# Design review: a helical minibinder against RsbW

This site on RsbW, a serine/threonine-protein kinase from Pseudonocardiaceae, poses a problem of mixed chemistry. Its helices display a run of acidic side chains, with an arginine and hydrophobic patches close by. A binder has to cover the nonpolar surface without burying charges that have no partner.

Target sequence: MSEQRQHVEIDSRDDIELRLGADVVHLPIVRSVAANIAMRADFDLDAISDLELAVDEACATLIALAAAESILGCRFTIGSDEIAVTASVRSDHTEAANTSSFGWQVLNTLTDSAVTWSEPDGVGSGQHLVSIGLSKRRPVVAG

Starting binder, 65 residues: SDEEMRAMLIPAIRELEAEVEALENDDDDDDEEEREKEILMLKREIDILEHLLEHVERRMRRRAQ

Predicted starting complex, target first:
């Protein structure tokens, strides 16, 4: 293609991104990827399970908000001490996910950080891109 | 806290199980396809919450040792 395009970026080389139809039938795939990523990053079994369940709950929340024929995007950013996940869908709703729900409490329990936001998706569409960001830090080893 | 999460999960799971049972026992329905979808979604949520409950209980046992 073109010549090498090298930007000073600290996050793109190890990122993994999934794009799937916004349908709960695909969530086992997302969970398997999350578990694999956490296992390869040498997280312990409890942290792997936490991330797997948190990603599943976050994606299910977004799928419930998704516009017809929307794509669930799920991007994993793998750092030295944490894994960050950003999931998003296109939605006819203008608001971010409901942070007062039981599902949101689940996310806060399973992760070190959970946030949500909404932004307009293109000109004149009337749709928003609704996102959930999660982070799970590597457990501190005693000693 | 893990204790608070466990306390919320147990009744939430029971309520969802009761809702599934009520839907499964409803013989007089006009929207069978939509009822089946609702049952599947509830069962999926129960599965997630049961996994979370087991995870929380494992953490609590590890801390108590």
């Amino acid at each position: 293609m073109s010549e090498q395009r090298q930007h000073v970026e600290i996050d793109s080389r190890d990122d993994i991104e999934l794009r799937l139809g916004a349908d709960v039938v695909h969530l086992p795939i997302v969970r398997s990827v999350a578990a694999n990523i956490a296992m390869r990053a040498d997280f312990d079994l409890d942290a792997i399970s936490d991330l797997e369940l948190a990603v599943d709950e976050a994606c299910a929340t977004l799928i419930a908000l998704a516009a017809a024929e929307s794509i669930l995007g799920c991007r994993f950013t793998i750092g030295s001490d944490e894994i960050a996940v950003t999931a998003s869908v296109r939605s006819d709703h203008t608001e971010a996910a409901n942070t007062s729900s039981f599902g949101w409490q689940v996310l806060n329990t399973l992760t070190d950080s959970a946030v949500t936001w909404s932004e307009p998706d293109g000109v004149g569409s009337g749709q928003h891109l609704v996102s959930i960001g999660l982070s799970k830090r590597r457990p501190v080893v005693a000693g | 806290s893990d204790e608070e999460m466990r306390a919320m999960l147990i009744p939430a799971i029971r309520e969802l199980e009761a809702e599934v049972e009520a839907l499964e026992n409803d013989d007089d329905d006009d929207d069978e396809e939509e009822r089946e979808k609702e049952i599947l979604m509830l069962k999926r949520e129960i599965d997630i919450l049961e996994h979370l409950l087991e995870h929380v209980e494992r953490r609590m046992r590890r801390r108590a040792q």

All structures and effects described here are computational predictions, and real binding may differ. Each step mutates the parent, meaning the best design so far. Residues belong to the binder unless labelled as the target's.

## The aromatic patch and the acidic edge

Step 1 combines A12F, L49W and R59V. A12 on helix 1 and L49 on helix 2 both rest against target F102, while R59 forms a salt bridge with target D50. Predicted binding is reduced, and the binder has no reliable placement. Two large rings may crowd target F102, but the loss of the arginine could also be responsible.

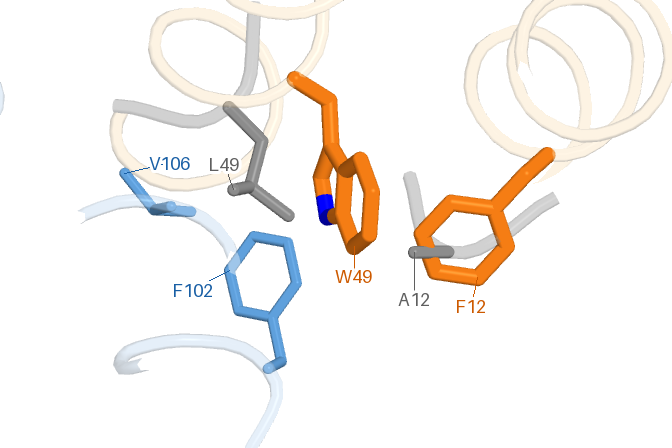
L49W and A12F near target F102 and V106, with old side chains in gray, new ones in orange and target residues in blue. These views use one predicted model apiece and draw its polar contacts as dashes; the text goes by what most predictions agree on, which may be fewer bonds.

Step 2 makes H55K on helix 2, where the histidine touches target D46 and D50 and hydrogen-bonds to the latter. Computed binding goes up, and this becomes the parent. K55 forms a salt bridge with target D50, probably because a flexible, fully charged lysine suits this acidic edge better than a mostly neutral histidine. H51 also gains a hydrogen bond to target D50 and L52 reaches target T109, while R62 loses its bridge to target D46.

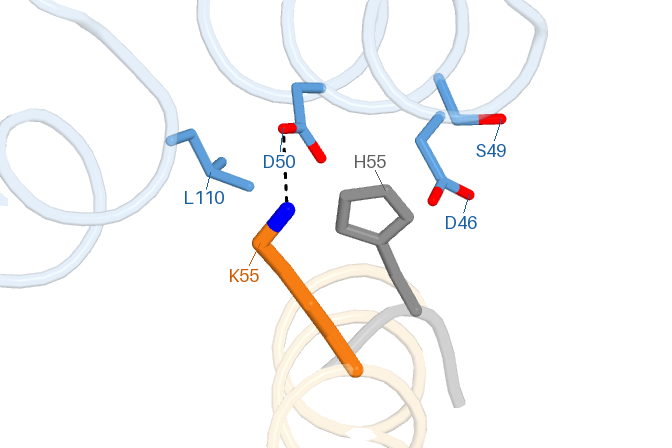
H55K beside target D46, S49, D50 and L110.

## The loop and the middle of helix 2

Step 3 places D27P in the loop, where the aspartate has no lasting contact with the target. Predicted binding is essentially unchanged, so the parent stays. The proline also lies away from the target, and the loop seems to tolerate its rigidity without benefiting.

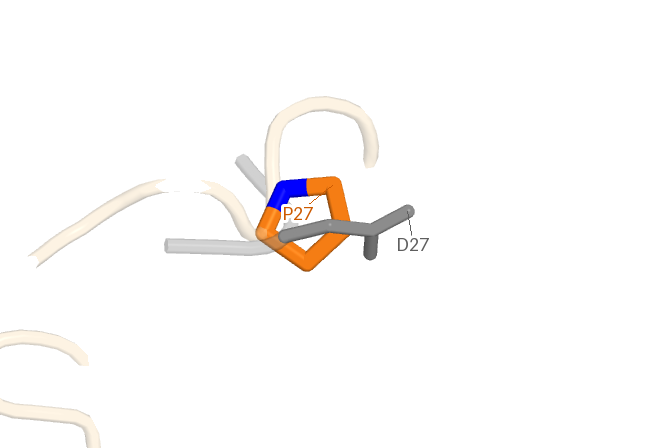
D27P, with no target residue near enough to draw.

Step 4 tests E45N, removing a negative charge that sits close to target E57. The variant is predicted to bind far worse and cannot be placed with confidence. Relieving repulsion between acids would ordinarily help, so the contacts do not explain this result.

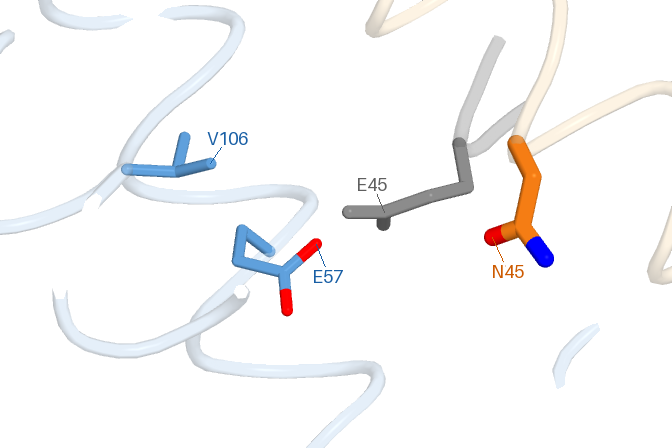
E45N with target E57 and V106.

Step 5 brings together L9H, K37L, M41A and R58L. L9 touches target F102, K37 and M41 lie against target V24, and K37 and R58 pair with target D23 and D46, respectively. Computed binding falls sharply, leaving no dependable model of the complex. Removing two salt bridges while reducing hydrophobic cover is a plausible cause, though no single mutation can be blamed.

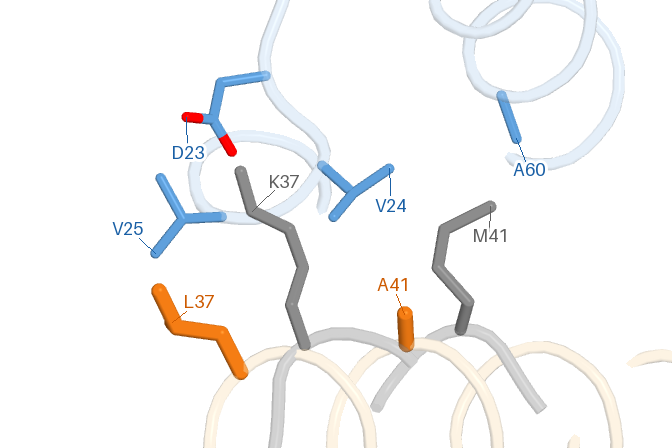
M41A and K37L near target D23, V24, V25 and A60.

Step 6 makes L9A, M41K and D47N. L9 and M41 contact target F102 and V24, respectively, and D47 has no regular partner. Expected affinity stays about the same, and the mutations are not kept. A9 only grazes target F102, K41 makes no persistent contact, and N47 brushes target R31 and L53. M5 now meets target F102, which may compensate. Neither L9 nor M41 appears indispensable in this parent.

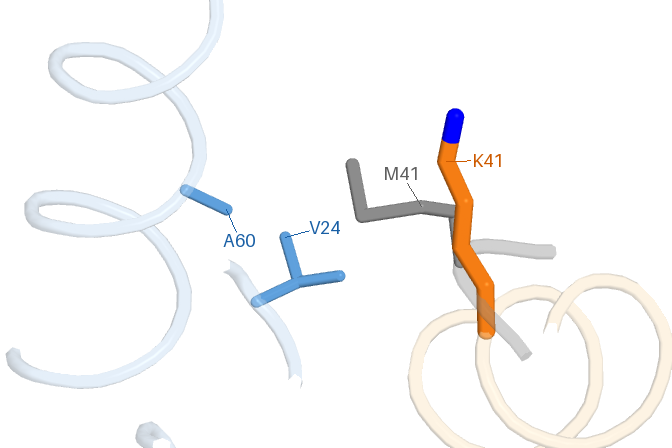
M41K beside target V24 and A60.

Step 7 pairs M5L with R44P. M5 rests on target T109, while R44 touches target L27 and bridges to target D56, close to the like charge of target R31. The pair is predicted to diminish binding, and the binder's position becomes uncertain. Proline removes the salt bridge and probably disturbs helix 2, although M5L may contribute.

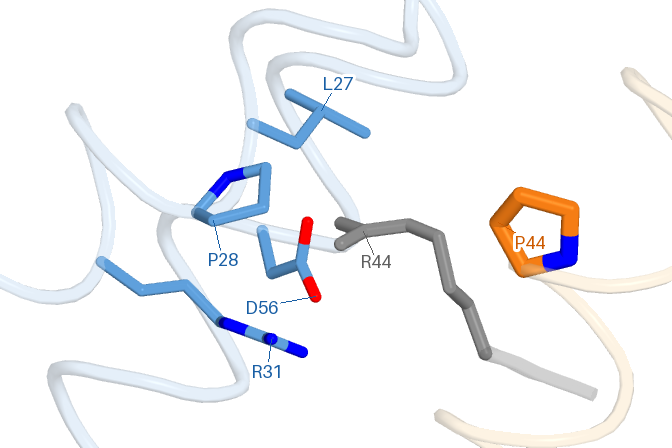
R44P among target L27, P28, R31 and D56.

## The charged center and its surroundings

Step 8 introduces E32A, E38Q, L40I and H51R. Of the old residues, only H51 engages the target, hydrogen-bonding to target D50 and leaning on target L53. Predicted binding is improved, and all four mutations carry forward. R51 still touches target L53 and adds a hydrogen bond to target S49 and a salt bridge to target E52, despite lying near target R31. The other three remain off the interface. The new polar contacts may explain the gain, but so might a helix-favoring change such as E32A.

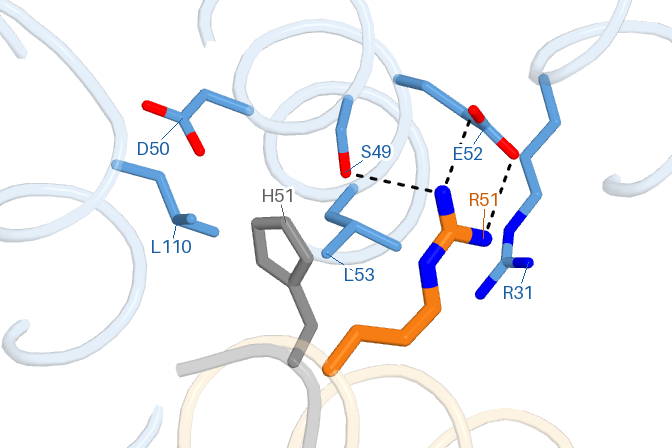
H51R with target R31, S49, D50, E52 and L53.

Step 9 applies E45N to this new parent, in which E45 still neighbors target E57. Computed binding again drops steeply, with no trustworthy placement. Asparagine favors helices less than glutamate does, so the cost may lie within the binder, but the contacts give no explanation.

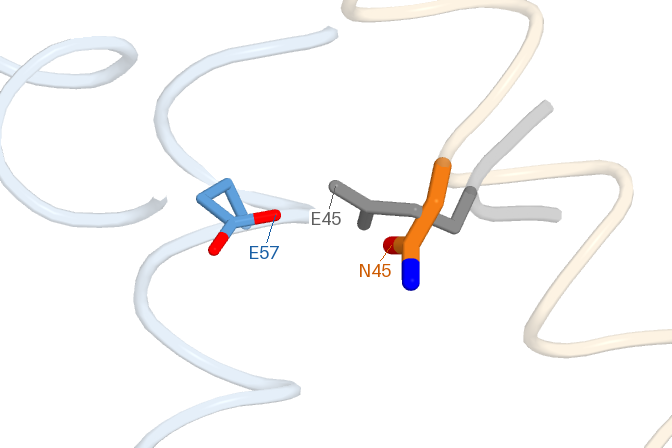
E45N next to target E57.

Step 10 combines V20I, L49R and R61A. L49 lies against target F102, whereas V20 and R61 have no consistent target contact. The set is expected to reduce affinity and is dropped. R49 still touches target F102 and gains a salt bridge to target E57, while I20 and A61 stay clear. The bridge may not repay the cost of drawing a charge out of water beside a hydrophobic patch.

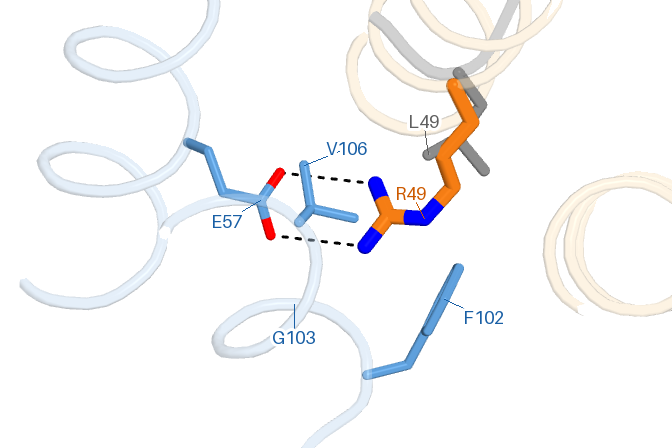
L49R near target E57, F102, G103 and V106.

Step 11 makes P11A in helix 1, at a position with no stable target contact. Predicted binding is greatly reduced. A11 makes no contact either, but R44 stops packing against target D56 and R51 loses its hydrogen bond to target S49, while K55 gains one to the backbone of target D46. The effect seems indirect, and the proline may shape helix 1 in a way that helps seat the binder.

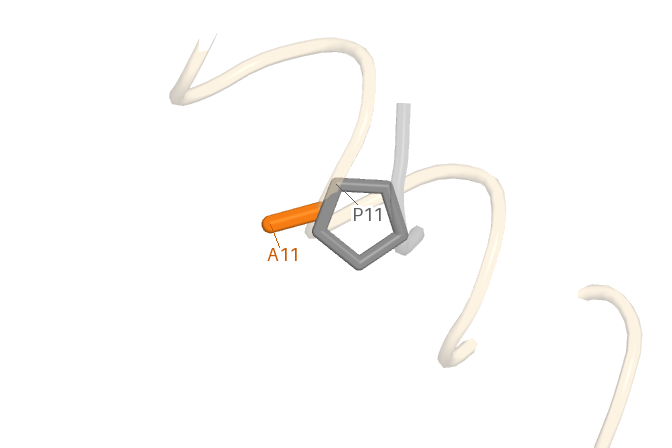
P11A, with no target residue within drawing range.

## The hydrophobic patches and the charges between them

Step 12 makes A12G, R44F and D47A. A12 touches target F102, R44 lies on target L27 and bridges to target D56 and E57, and D47 now pairs with target R31. The combination is predicted to boost binding and becomes the parent.

The binder shifts, with F44 covering target V24, L27, D56 and A60, and M41 gaining target A60, I63 and A64. G12 scarcely reaches target F102, L9 leaves that ring, and A47 has no steady partner. Broader hydrophobic packing probably outweighs the lost salt bridges, although R44F is not tested alone.

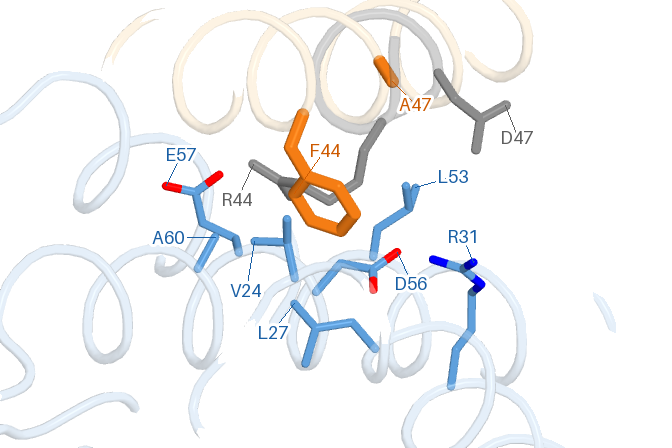
R44F and D47A with target V24, L27, R31, D56, E57 and A60.

Step 13 tries G12F, F44L, E45Q and R51Y. G12 is at the fringe of target F102, F44 covers the patch around target L27, and E45 is near target E57. R51 touches target L53 and now bridges to target D56. The variant is predicted to bind much worse, and no reliable complex emerges. A smaller side chain at 44, crowding at 12, or the loss of either charge could each contribute.

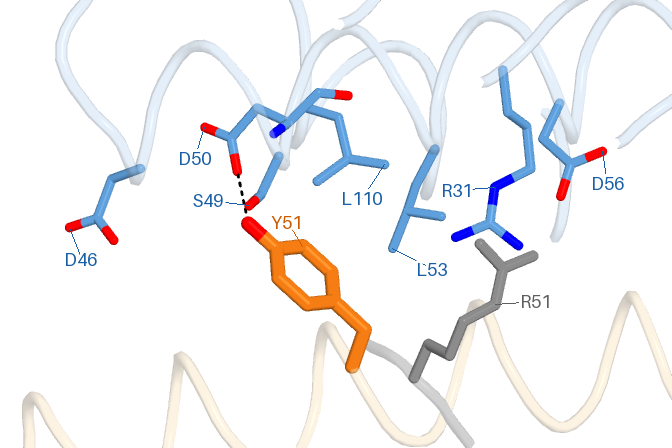
R51Y among target R31, D46, S49, D50, L53 and D56.

Step 14 combines F44H, I48V, L49F and R59Y. F44 occupies its hydrophobic patch, I48 touches target D56, L49 meets target F102 and V106, and R59 pairs with target D46. Computed binding goes down by a wide margin. H44 keeps target V24 and L27 and hydrogen-bonds to target D56, but loses target A60. V48 and Y59 make only glancing contacts, while F49 keeps the leucine's partners and adds target E57. Thinner packing at 44 and 48 and the lost bridge at 59 plausibly outweigh the additions.

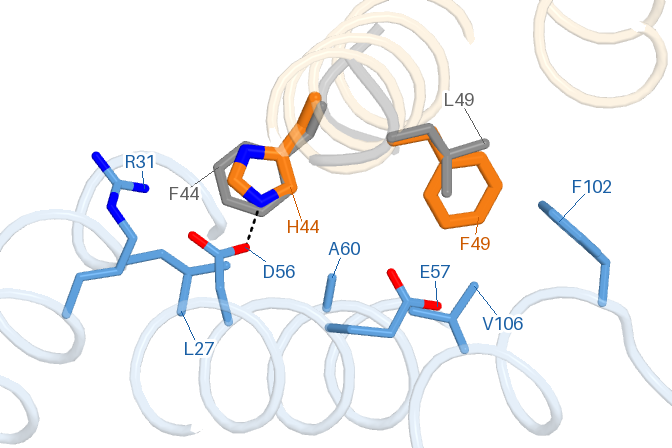
F44H and L49F with target L27, D56, E57, A60, F102 and V106.

Step 15 makes L49R alone, replacing the leucine that contacts target F102 and V106. This is expected to reduce affinity severely. As in step 10, R49 bridges to target E57 and stays on target F102, but here it gives up target V106. With the mutation isolated, the likely reading is that a nonpolar side chain is worth more here than an ion pair.

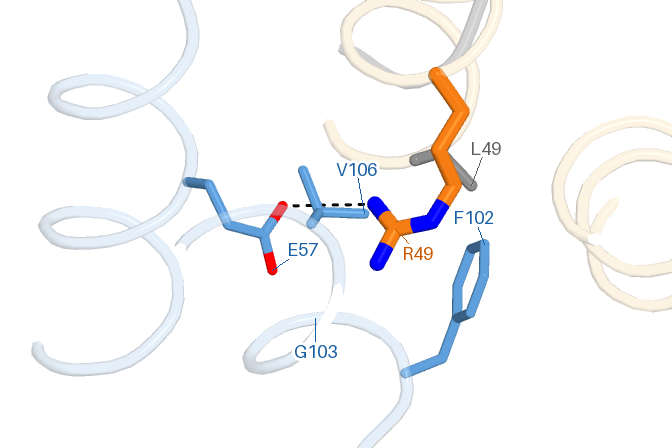
L49R beside target E57, F102, G103 and V106.

Step 16 pairs G12M with R51E. G12 hardly contacts target F102, while R51 touches target L53 and bridges to target D56 but sits near the positive target R31. The variant is predicted to bind better, and both mutations are kept. M12 packs against target F102, L9 returns to that ring, and E51 forms a salt bridge with target R31 while still touching target L53. L49 and L52 lose target V106 and L110, respectively. Fuller cover of the ring and attraction in place of repulsion are both plausible causes, and this step cannot separate them.

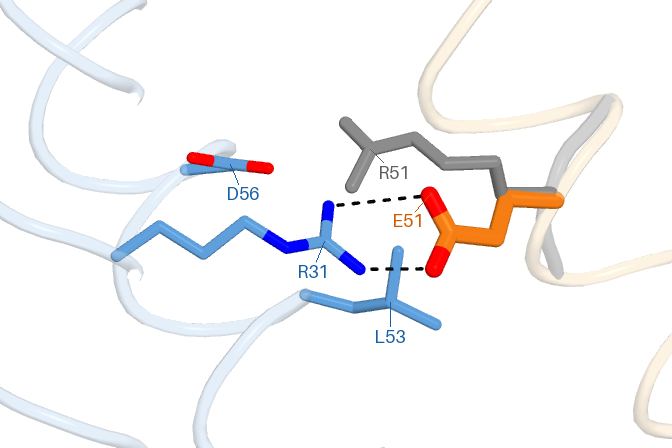
R51E with target R31, L53 and D56.

## The whole interface

The design from step 16 is the best overall. It is predicted to bind far better than the start, with a confidently modelled interface, and carries A12M, E32A, E38Q, L40I, R44F, D47A, H51E and H55K.

Final sequence: SDEEMRAMLIPMIRELEAEVEALENDDDDDDAEEREKQIIMLKFEIAILEELLEKVERRMRRRAQ

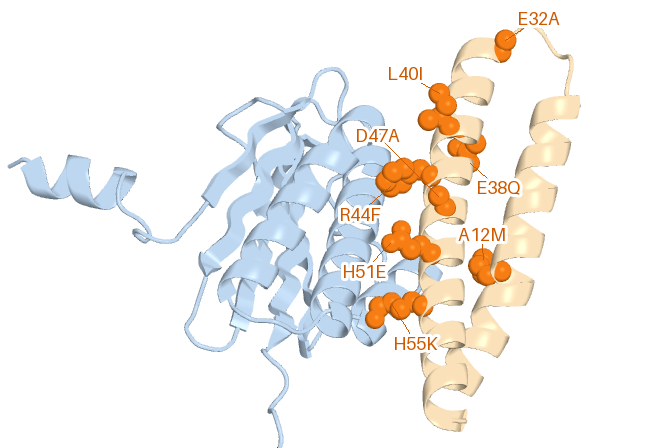
The final complex, with the target in pale blue, the binder in pale orange and side chains that differ from the start as orange spheres.

The predictions favor two hydrophobic clusters. F44 and M41 cover the patch formed by target V24, L27, A60, I63 and A64. M8, L9, M12 and L49 surround target F102, with M5 on nearby target T109. Flexible nonpolar side chains seem to suit that ring: variants with aromatics at 12 or 49 fare worse, as do those replacing F44 with leucine or histidine, though always alongside other mutations.

For charge, the predictions favor lysine at 55, facing target D46 and D50, with R59 also reaching the acidic edge. Position 51 appears to need a long polar side chain that touches target L53 and finds a charged partner, which in the final arrangement means glutamate opposite target R31.

The clearest mutations to avoid are L49R, E45N and P11A, each of which greatly reduces predicted binding on its own. Proline at 44 is also suspect. The predictions favor keeping E45 and P11 even though their contacts give no sign of their value.